Interviewer: The target is a DUF1993 domain-containing protein from Pseudomonas: MSVYSVTIPCFAQMLRSLSALLSKGETAALERGYDPQILLGARLAPDMHDLARQIQYACTQAQEAVQRLTLRPVSSLAPPENMAAAKELIERTLVVLESADRAQIEEGAEREIAIELPNGMAFDMTGSEYAVNWATPQFYFHLVTAYNILRNNGVPLGKADYVQHMFAYLRK

The starting minibinder is: GIREKYEQALAELEHLRDHEKYRLIRKSLRHAARKGLDLDGARTMINIVLRSVPPEDEDTRRHLERILQILQ

Co-folded model of the target and the binder:
């Protein structure tokens, strides 16, 4: 199993699901008579990041996986201010993932990755350790949290909306 | 009536200090009132906001809970 195969296409398919989840959230808000932007400020607890930040951070983890595994500088993303901006951010992130060179990503698997925090802490790992132990759990944490925020606020979602791609494996 | 409940909810919302923070909520309440929508959407919206309020902000929580009672 390759670093590419467990990151890039996996993150891309989940970001497509996230965009669809947001569309359902937008429809639900409009049908109930409130501005969908209100959902972007929703959170599971007062000390947890809101939906806008969960979307931002999921996209950030996906983009940084491409950047770090191809040894490019990381870049920051801004939180989306409305649903259109959120879906546009997801689309731009999908372009980054879909344009990633498989050979370059795989070359990153054995290289040193350093993650430096603003407080001065630094983490050193191989690209493989980064992909499995850092990027993957961070990405899915934000993805699942975004799903849960929407579901907790009455958006009519089920597990099938989260993993729409699983129907490609449906037994004939 | 329903219009009266929306006006009471808007009046209660004006007690909250950070008016810009609640601008979209006021706009949505006014929209729902103009359309004569039932109260379920407004209650959903207020619950979204209430769940975002820090536990130590009892004043904000009290006002939002009053709005939920108005919108029953």
């Amino acid at each position: 199993m390759s670093v590419y195969s467990v990151t890039i296409p996996c993150f891309a398919q989940m970001l497509r699901s996230l965009s669809a989840l947001l569309s359902k959230g937008e429809t639900a808000a409009l049908e109930r008579g409130y501005d969908p932007q209100i959902l972007l400020g929703a959170r599971l607890a007062p000390d947890m990041h809101d939906l806008a930040r969960q979307i931002q951070y999921a996209c950030t983890q996906a983009q940084e996986a491409v950047q770090r595994l191809t040894l490019r500088p990381v870049s920051s993303l801004a939180p989306p201010e409305n649903m259109a901006a959120a879906k546009e951010l997801i689309e731009r992130t999908l372009v980054v993932l879909e344009s990633a060179d498989r050979a370059q990503i795989e070359e990153g698997a054995e290289r040193e990755i350093a993650i430096e925090l603003p407080n001065g802490m630094a983490f050193d790992m191989t690209g493989s350790e980064y992909a499995v132990n850092w990027a993957t759990p961070q990405f899915y944490f934000h993805l699942v949290t975004a799903y849960n925020i929407l579901r907790n606020n009455g958006v009519p979602l089920g597990k099938a909306d989260y993993v729409q791609h699983m129907f490609a494996y449906l037994r004939k | 009536g329903i219009r009266e409940k929306y006006e009471q909810a808007l009046a209660e919302l004006e007690h909250l200090r950070d008016h810009e923070k609640y601008r979209l909520i006021r706009k949505s309440l006014r929209h729902a009132a103009r359309k004569g929508l039932d109260l379920d959407g407004a209650r959903t919206m207020i619950n979204i906001v209430l769940r975002s309020v820090p536990p130590e902000d009892e004043d904000t929580r009290r006002h939002l809970e009053r709005i939920l009672q108005i919108l029953q």

Designer: Every structure and binding effect discussed here is computed, not measured.

Interviewer: The first round is H31L+S52W. Binder His31 rests against target Gly33, while binder Ser52 hydrogen-bonds to the target's Gly41 backbone and touches its Arg43. What happens?

Designer: Predicted binding is weaker. Leu31 has no stable contact, Trp52 only grazes the target, and binder Pro55 leaves target Pro46. Losing the backbone hydrogen bond may contribute.

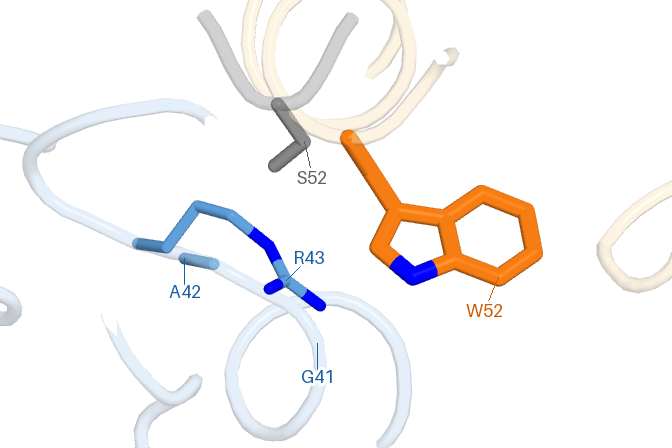
S52W beside target Gly41 and Arg43, with the old side chain gray, the new one orange and target residues blue. These views use one predicted model apiece and draw its polar contacts as dashes; only those that persist from model to model count as bonds in the text.

Interviewer: Back on the starting design, what about G41N+R51A? Binder Gly41 brushes target Arg32 and Tyr34, and binder Arg51 hydrogen-bonds to target Asn153.

Designer: The predicted effect is strongly negative, with no reliable bound arrangement. Asparagine may crowd a spot where glycine lets the helix approach closely.

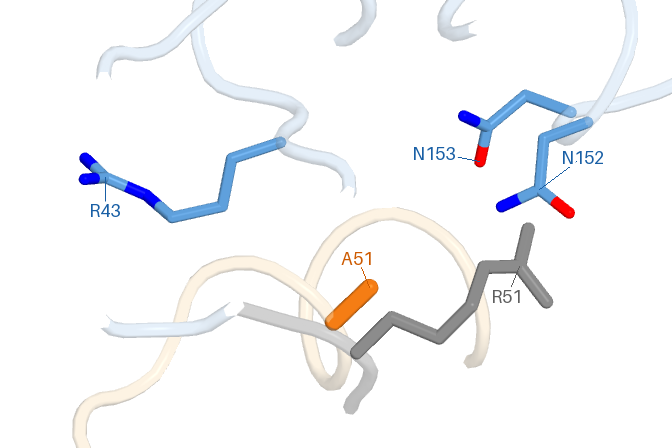
R51A near target Arg43 and Asn153.

Interviewer: And M45E+S52Y? Binder Met45 lies against target Tyr34 and Ile38, and Ser52 holds the target's Gly41 backbone.

Designer: Predicted binding is far weaker, and the binder's placement is uncertain. Burying a charge against hydrophobic side chains is probably costly, though the bulky tyrosine could also interfere.

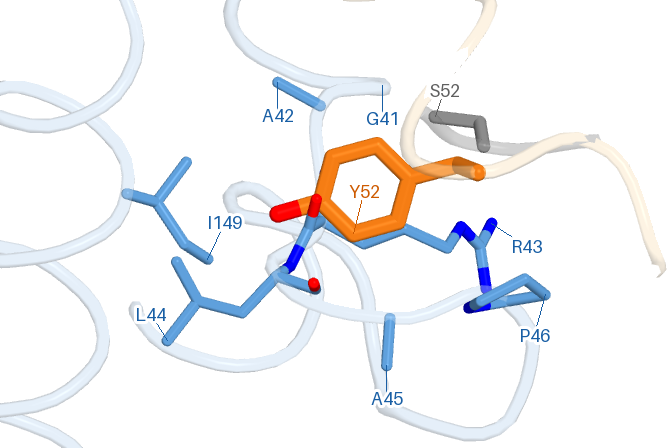
S52Y laid onto the earlier design's pose, near target Gly41, Arg43 and Pro46.

Interviewer: In S28N+T44Q, both original residues touch target Tyr34, and Ser28 hydrogen-bonds to the target's Asp35 backbone. What follows?

Designer: Predicted binding is about the same, so the start stays. Asn28 keeps the backbone bond, and Gln44 hydrogen-bonds to target Arg32 and Tyr34. These bonds may offset the loss of binder Pro55's contact.

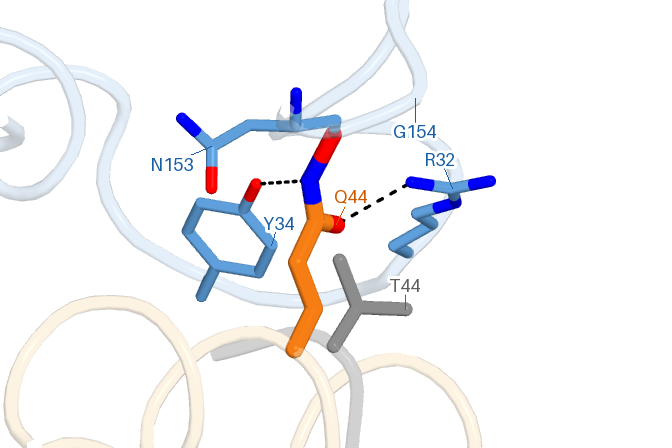
T44Q beside target Arg32 and Tyr34.

Interviewer: How about L24R+H31F+R51A? Leu24 touches target Asp35, Gln37 and Ile38, His31 meets target Gly33, and Arg51 bonds to target Asn153.

Designer: This is expected to reduce affinity. Arg24 forms a salt bridge with target Asp35, and Phe31 still meets target Gly33. However, position 24 lets go of target Ile38, and the Asn153 bond disappears. The new charge pair apparently cannot cover the losses.

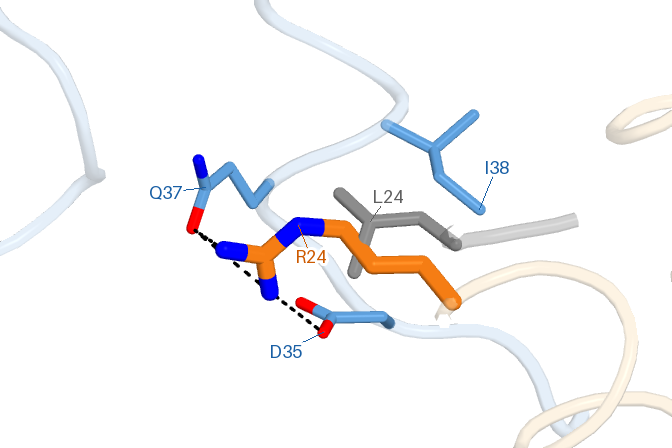
L24R beside target Asp35, Gln37 and Ile38.

Interviewer: L24V+A32L+R51E changes the same leucine and arginine, plus Ala32, which grazes target Gly33. How does it fare?

Designer: The predicted effect is negative. Leu32 settles against target Gly33, but the shorter Val24 misses target Gln37, and Glu51 makes no bond to target Asn153. Reduced reach at position 24 may be part of the cost.

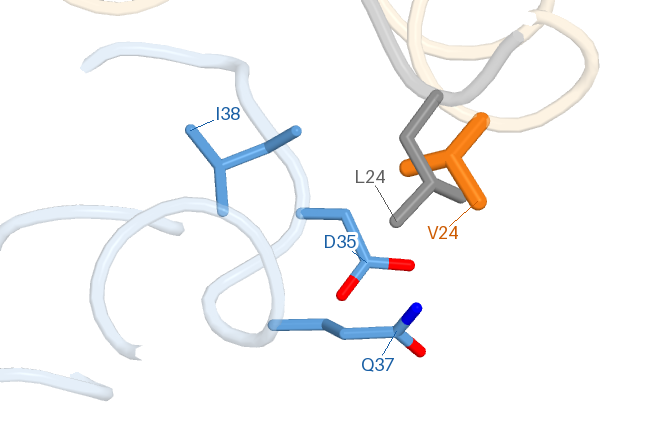
L24V beside target Asp35, Gln37 and Ile38.

Interviewer: What of L37S+S52D? Leu37, in a binder loop, lightly touches target Arg32 and Gly33, and Ser52 bonds to target Gly41.

Designer: Predicted binding is much weaker, and no convincing complex forms. Charged aspartate cannot donate a hydrogen bond as serine can, and removing the leucine might loosen the loop.

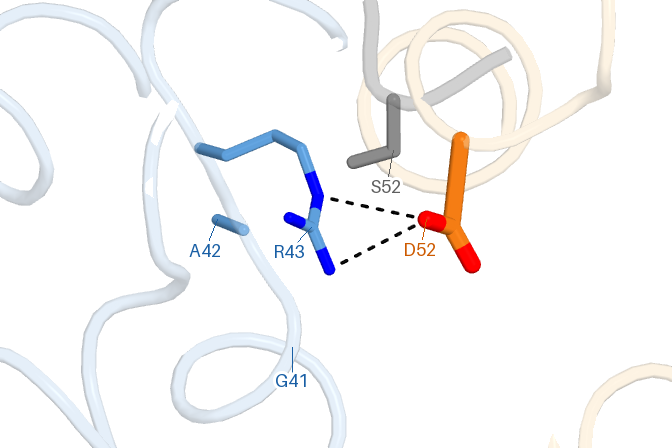
S52D near target Gly41 and Arg43.

Interviewer: Next is L24M+I25F+V53Y. Leu24 and Ile25 both contact target Ile38, while Val53 skims target Pro46.

Designer: Together they are expected to reduce affinity sharply, leaving no dependable pose. Larger side chains may not fit around target Ile38, but no single replacement can be blamed.

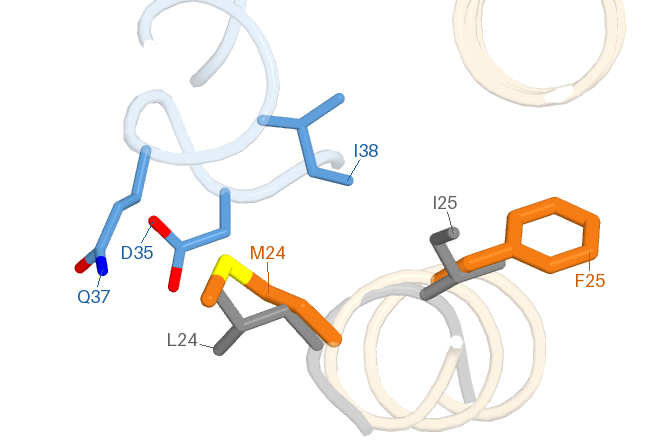
L24M+I25F near target Asp35, Gln37 and Ile38.

Interviewer: And T44V+R51E, where Thr44 touches target Tyr34 and Arg51 bonds to target Asn153?

Designer: The predicted effect is roughly neutral, and the start remains the best design so far. Valine, similar in shape to threonine, keeps the Tyr34 contact. Glu51 gives up the Asn153 bond, suggesting that it is dispensable here.

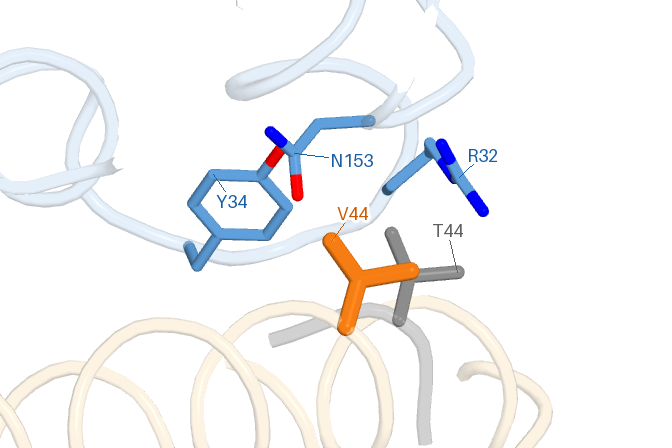
T44V among target Arg32, Tyr34 and Asn153.

Interviewer: What does D38P+T44Q+R61A do? Thr44 meets target Tyr34, while binder Asp38 and Arg61 have no lasting target contact.

Designer: Predicted binding is stronger, making this the best design so far. Gln44 lies along target Arg32 and hydrogen-bonds to it. Pro38 and Ala61 stay off the interface, though proline might stiffen its loop. T44Q brought no gain alongside S28N, so contacts alone don't explain this.

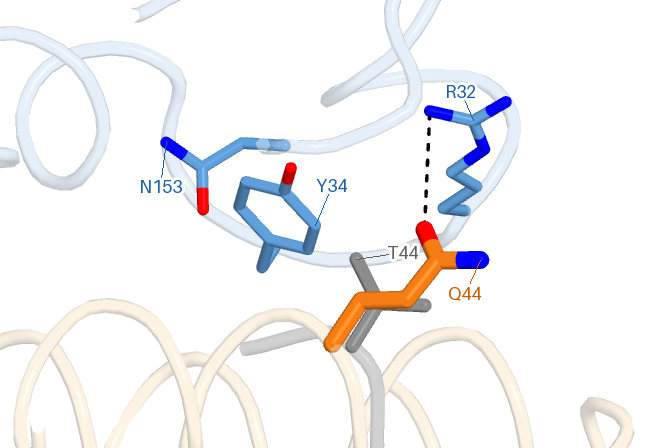
T44Q among target Arg32, Tyr34 and Asn153.

Interviewer: With those three carried forward, what about S28H+A42F? Ser28 touches target Tyr34 and bonds to the Asp35 backbone, and binder Ala42 brushes target Arg32.

Designer: Predicted binding is far weaker, without a trustworthy pose. Both replacements put rings where small side chains sat, which may hold the helices away from the target.

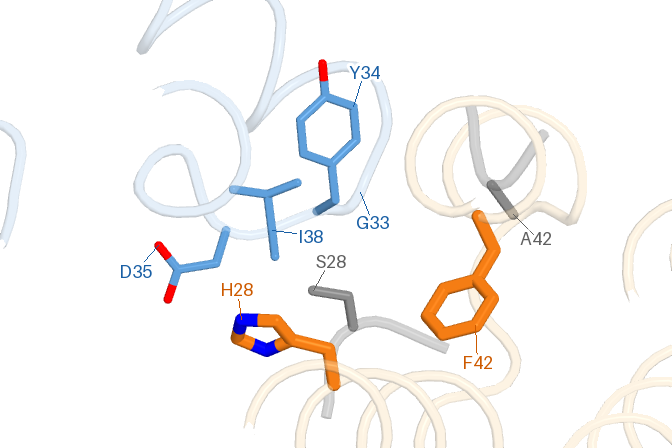
S28H+A42F with target Gly33, Tyr34, Asp35 and Ile38.

Interviewer: And M45D+I48F? Met45 and Ile48 both cover target Tyr34 and Ile38, and Ile48 also reaches target Ala42 and Asn153.

Designer: The predicted effect is severely negative, and the binding geometry is unresolved. As with M45E, an acid probably suits this hydrophobic patch poorly, and phenylalanine may add crowding.

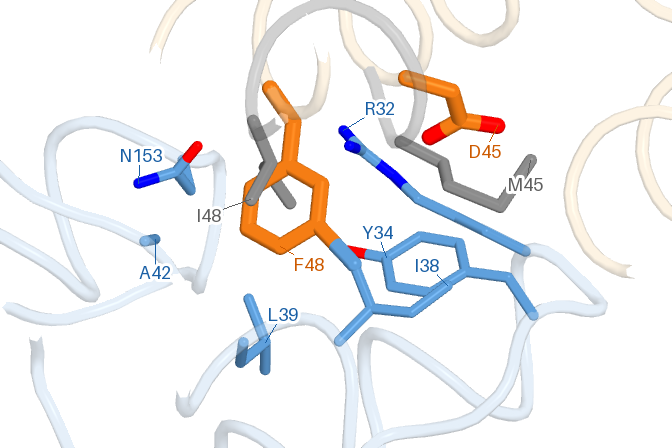
M45D+I48F near target Tyr34, Ile38, Ala42 and Asn153.

Interviewer: How about I25K+R51E? Ile25 now only grazes target Ile38, and Arg51 bonds to target Asn153.

Designer: The pair is expected to reduce affinity greatly, and no clear placement emerges. R51E was tolerated alongside T44V, so suspicion falls on Lys25, whose charge may disturb hydrophobic packing.

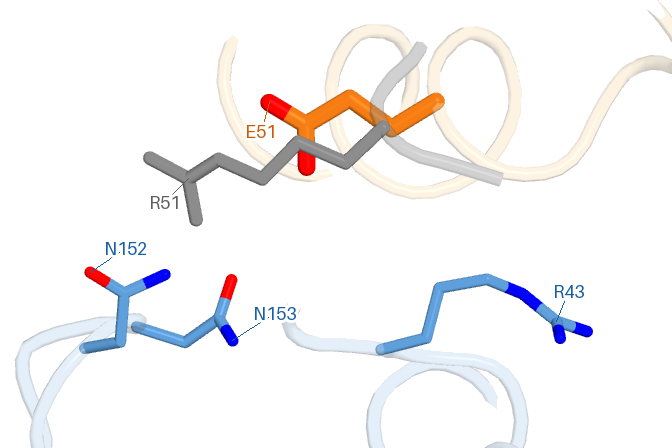
R51E near target Arg43 and Asn153.

Interviewer: Consider Q44I+S52R. Gln44 hydrogen-bonds to target Arg32, and Ser52 to the target's Gly41 backbone and Arg43.

Designer: The predicted effect is positive, and both replacements are kept. Ile44 fits against target Arg32, Tyr34 and Asn153. Arg52 preserves the backbone bond and adds a salt bridge to target Asp50, perhaps outweighing repulsion from target Arg43. Binder Ile48 also shifts from target Tyr34 to Leu39. Either replacement could drive the gain.

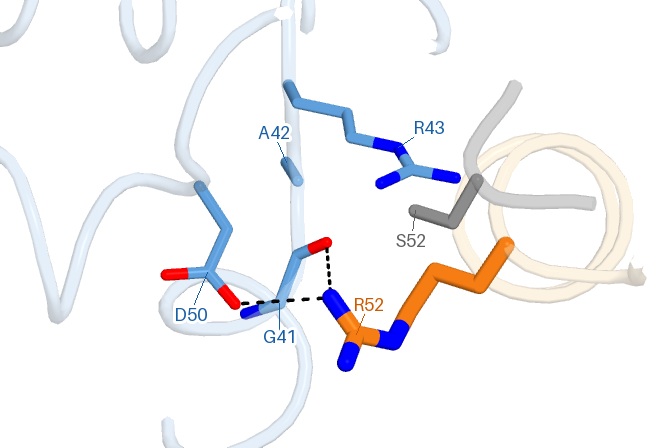
S52R among target Gly41, Arg43 and Asp50.

Interviewer: From there, what of A32M+R51L? Ala32 skims target Gly33, and Arg51 now just brushes target Arg43.

Designer: This is expected to enhance affinity and becomes the best design so far. Met32 rests on target Gly33 and Tyr34, and Leu51 on target Pro46. Both plausibly turn marginal contacts into useful nonpolar packing.

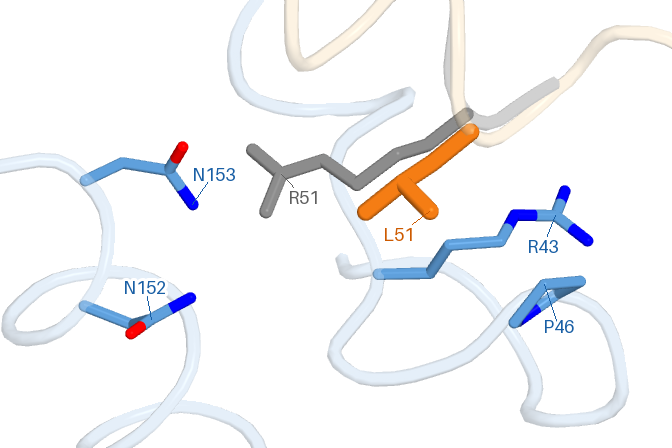
R51L near target Arg43, Pro46 and Asn153.

Interviewer: And L24F+D40A? Leu24 contacts target Asp35, Gln37 and Ile38, while Asp40 forms a salt bridge with target Arg32.

Designer: Predicted binding is much weaker. Phe24 retains only target Ile38, the salt bridge vanishes, and binder Ile25 and Ser28 lose their contacts. The ring may displace the binder's second helix, though the missing charge could matter too.

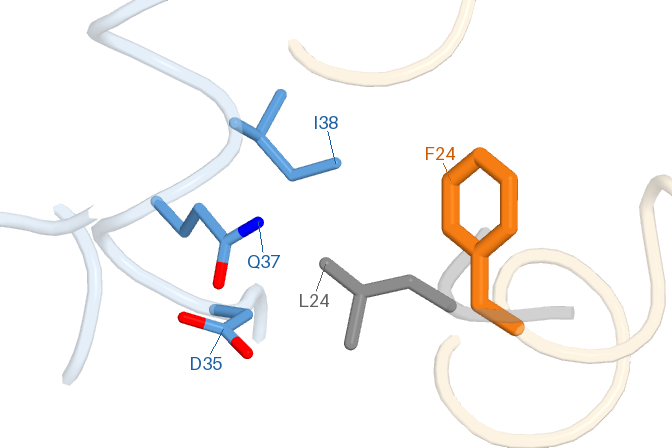
L24F beside target Asp35, Gln37 and Ile38.

Interviewer: Which design ranks best overall?

Designer: The one carrying A32M+D38P+T44I+R51L+S52R+R61A, with a confidently modelled interface and far stronger predicted binding than the start: GIREKYEQALAELEHLRDHEKYRLIRKSLRHMARKGLPLDGARIMINIVLLRVPPEDEDTARHLERILQILQ

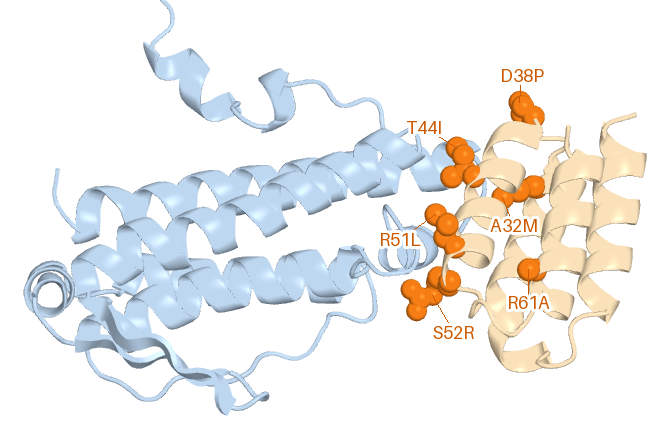
The final complex, with the target pale blue, the binder pale orange and side chains that differ from the start as orange spheres.

Interviewer: What does this target want from a binder?

Designer: The predictions favor hydrophobic cover over target Tyr34 and Ile38, supplied by Leu24, Ile25 and Met32 on the binder's second helix and Ile44, Met45 and Ile48 on its third. Binder Leu51 extends the packing to target Pro46. Around this, they favor a small hydrogen-bonding residue at 28 for the target's Asp35 backbone, aspartate at 40 for its Arg32, and arginine at 52 for its Gly41 backbone and Asp50.

They disfavor charges at binder positions 25 and 45, rings at 24, 25, 28 and 48, and aromatic or acidic residues at 52. Because every round combines replacements, these preferences for individual positions remain inferences.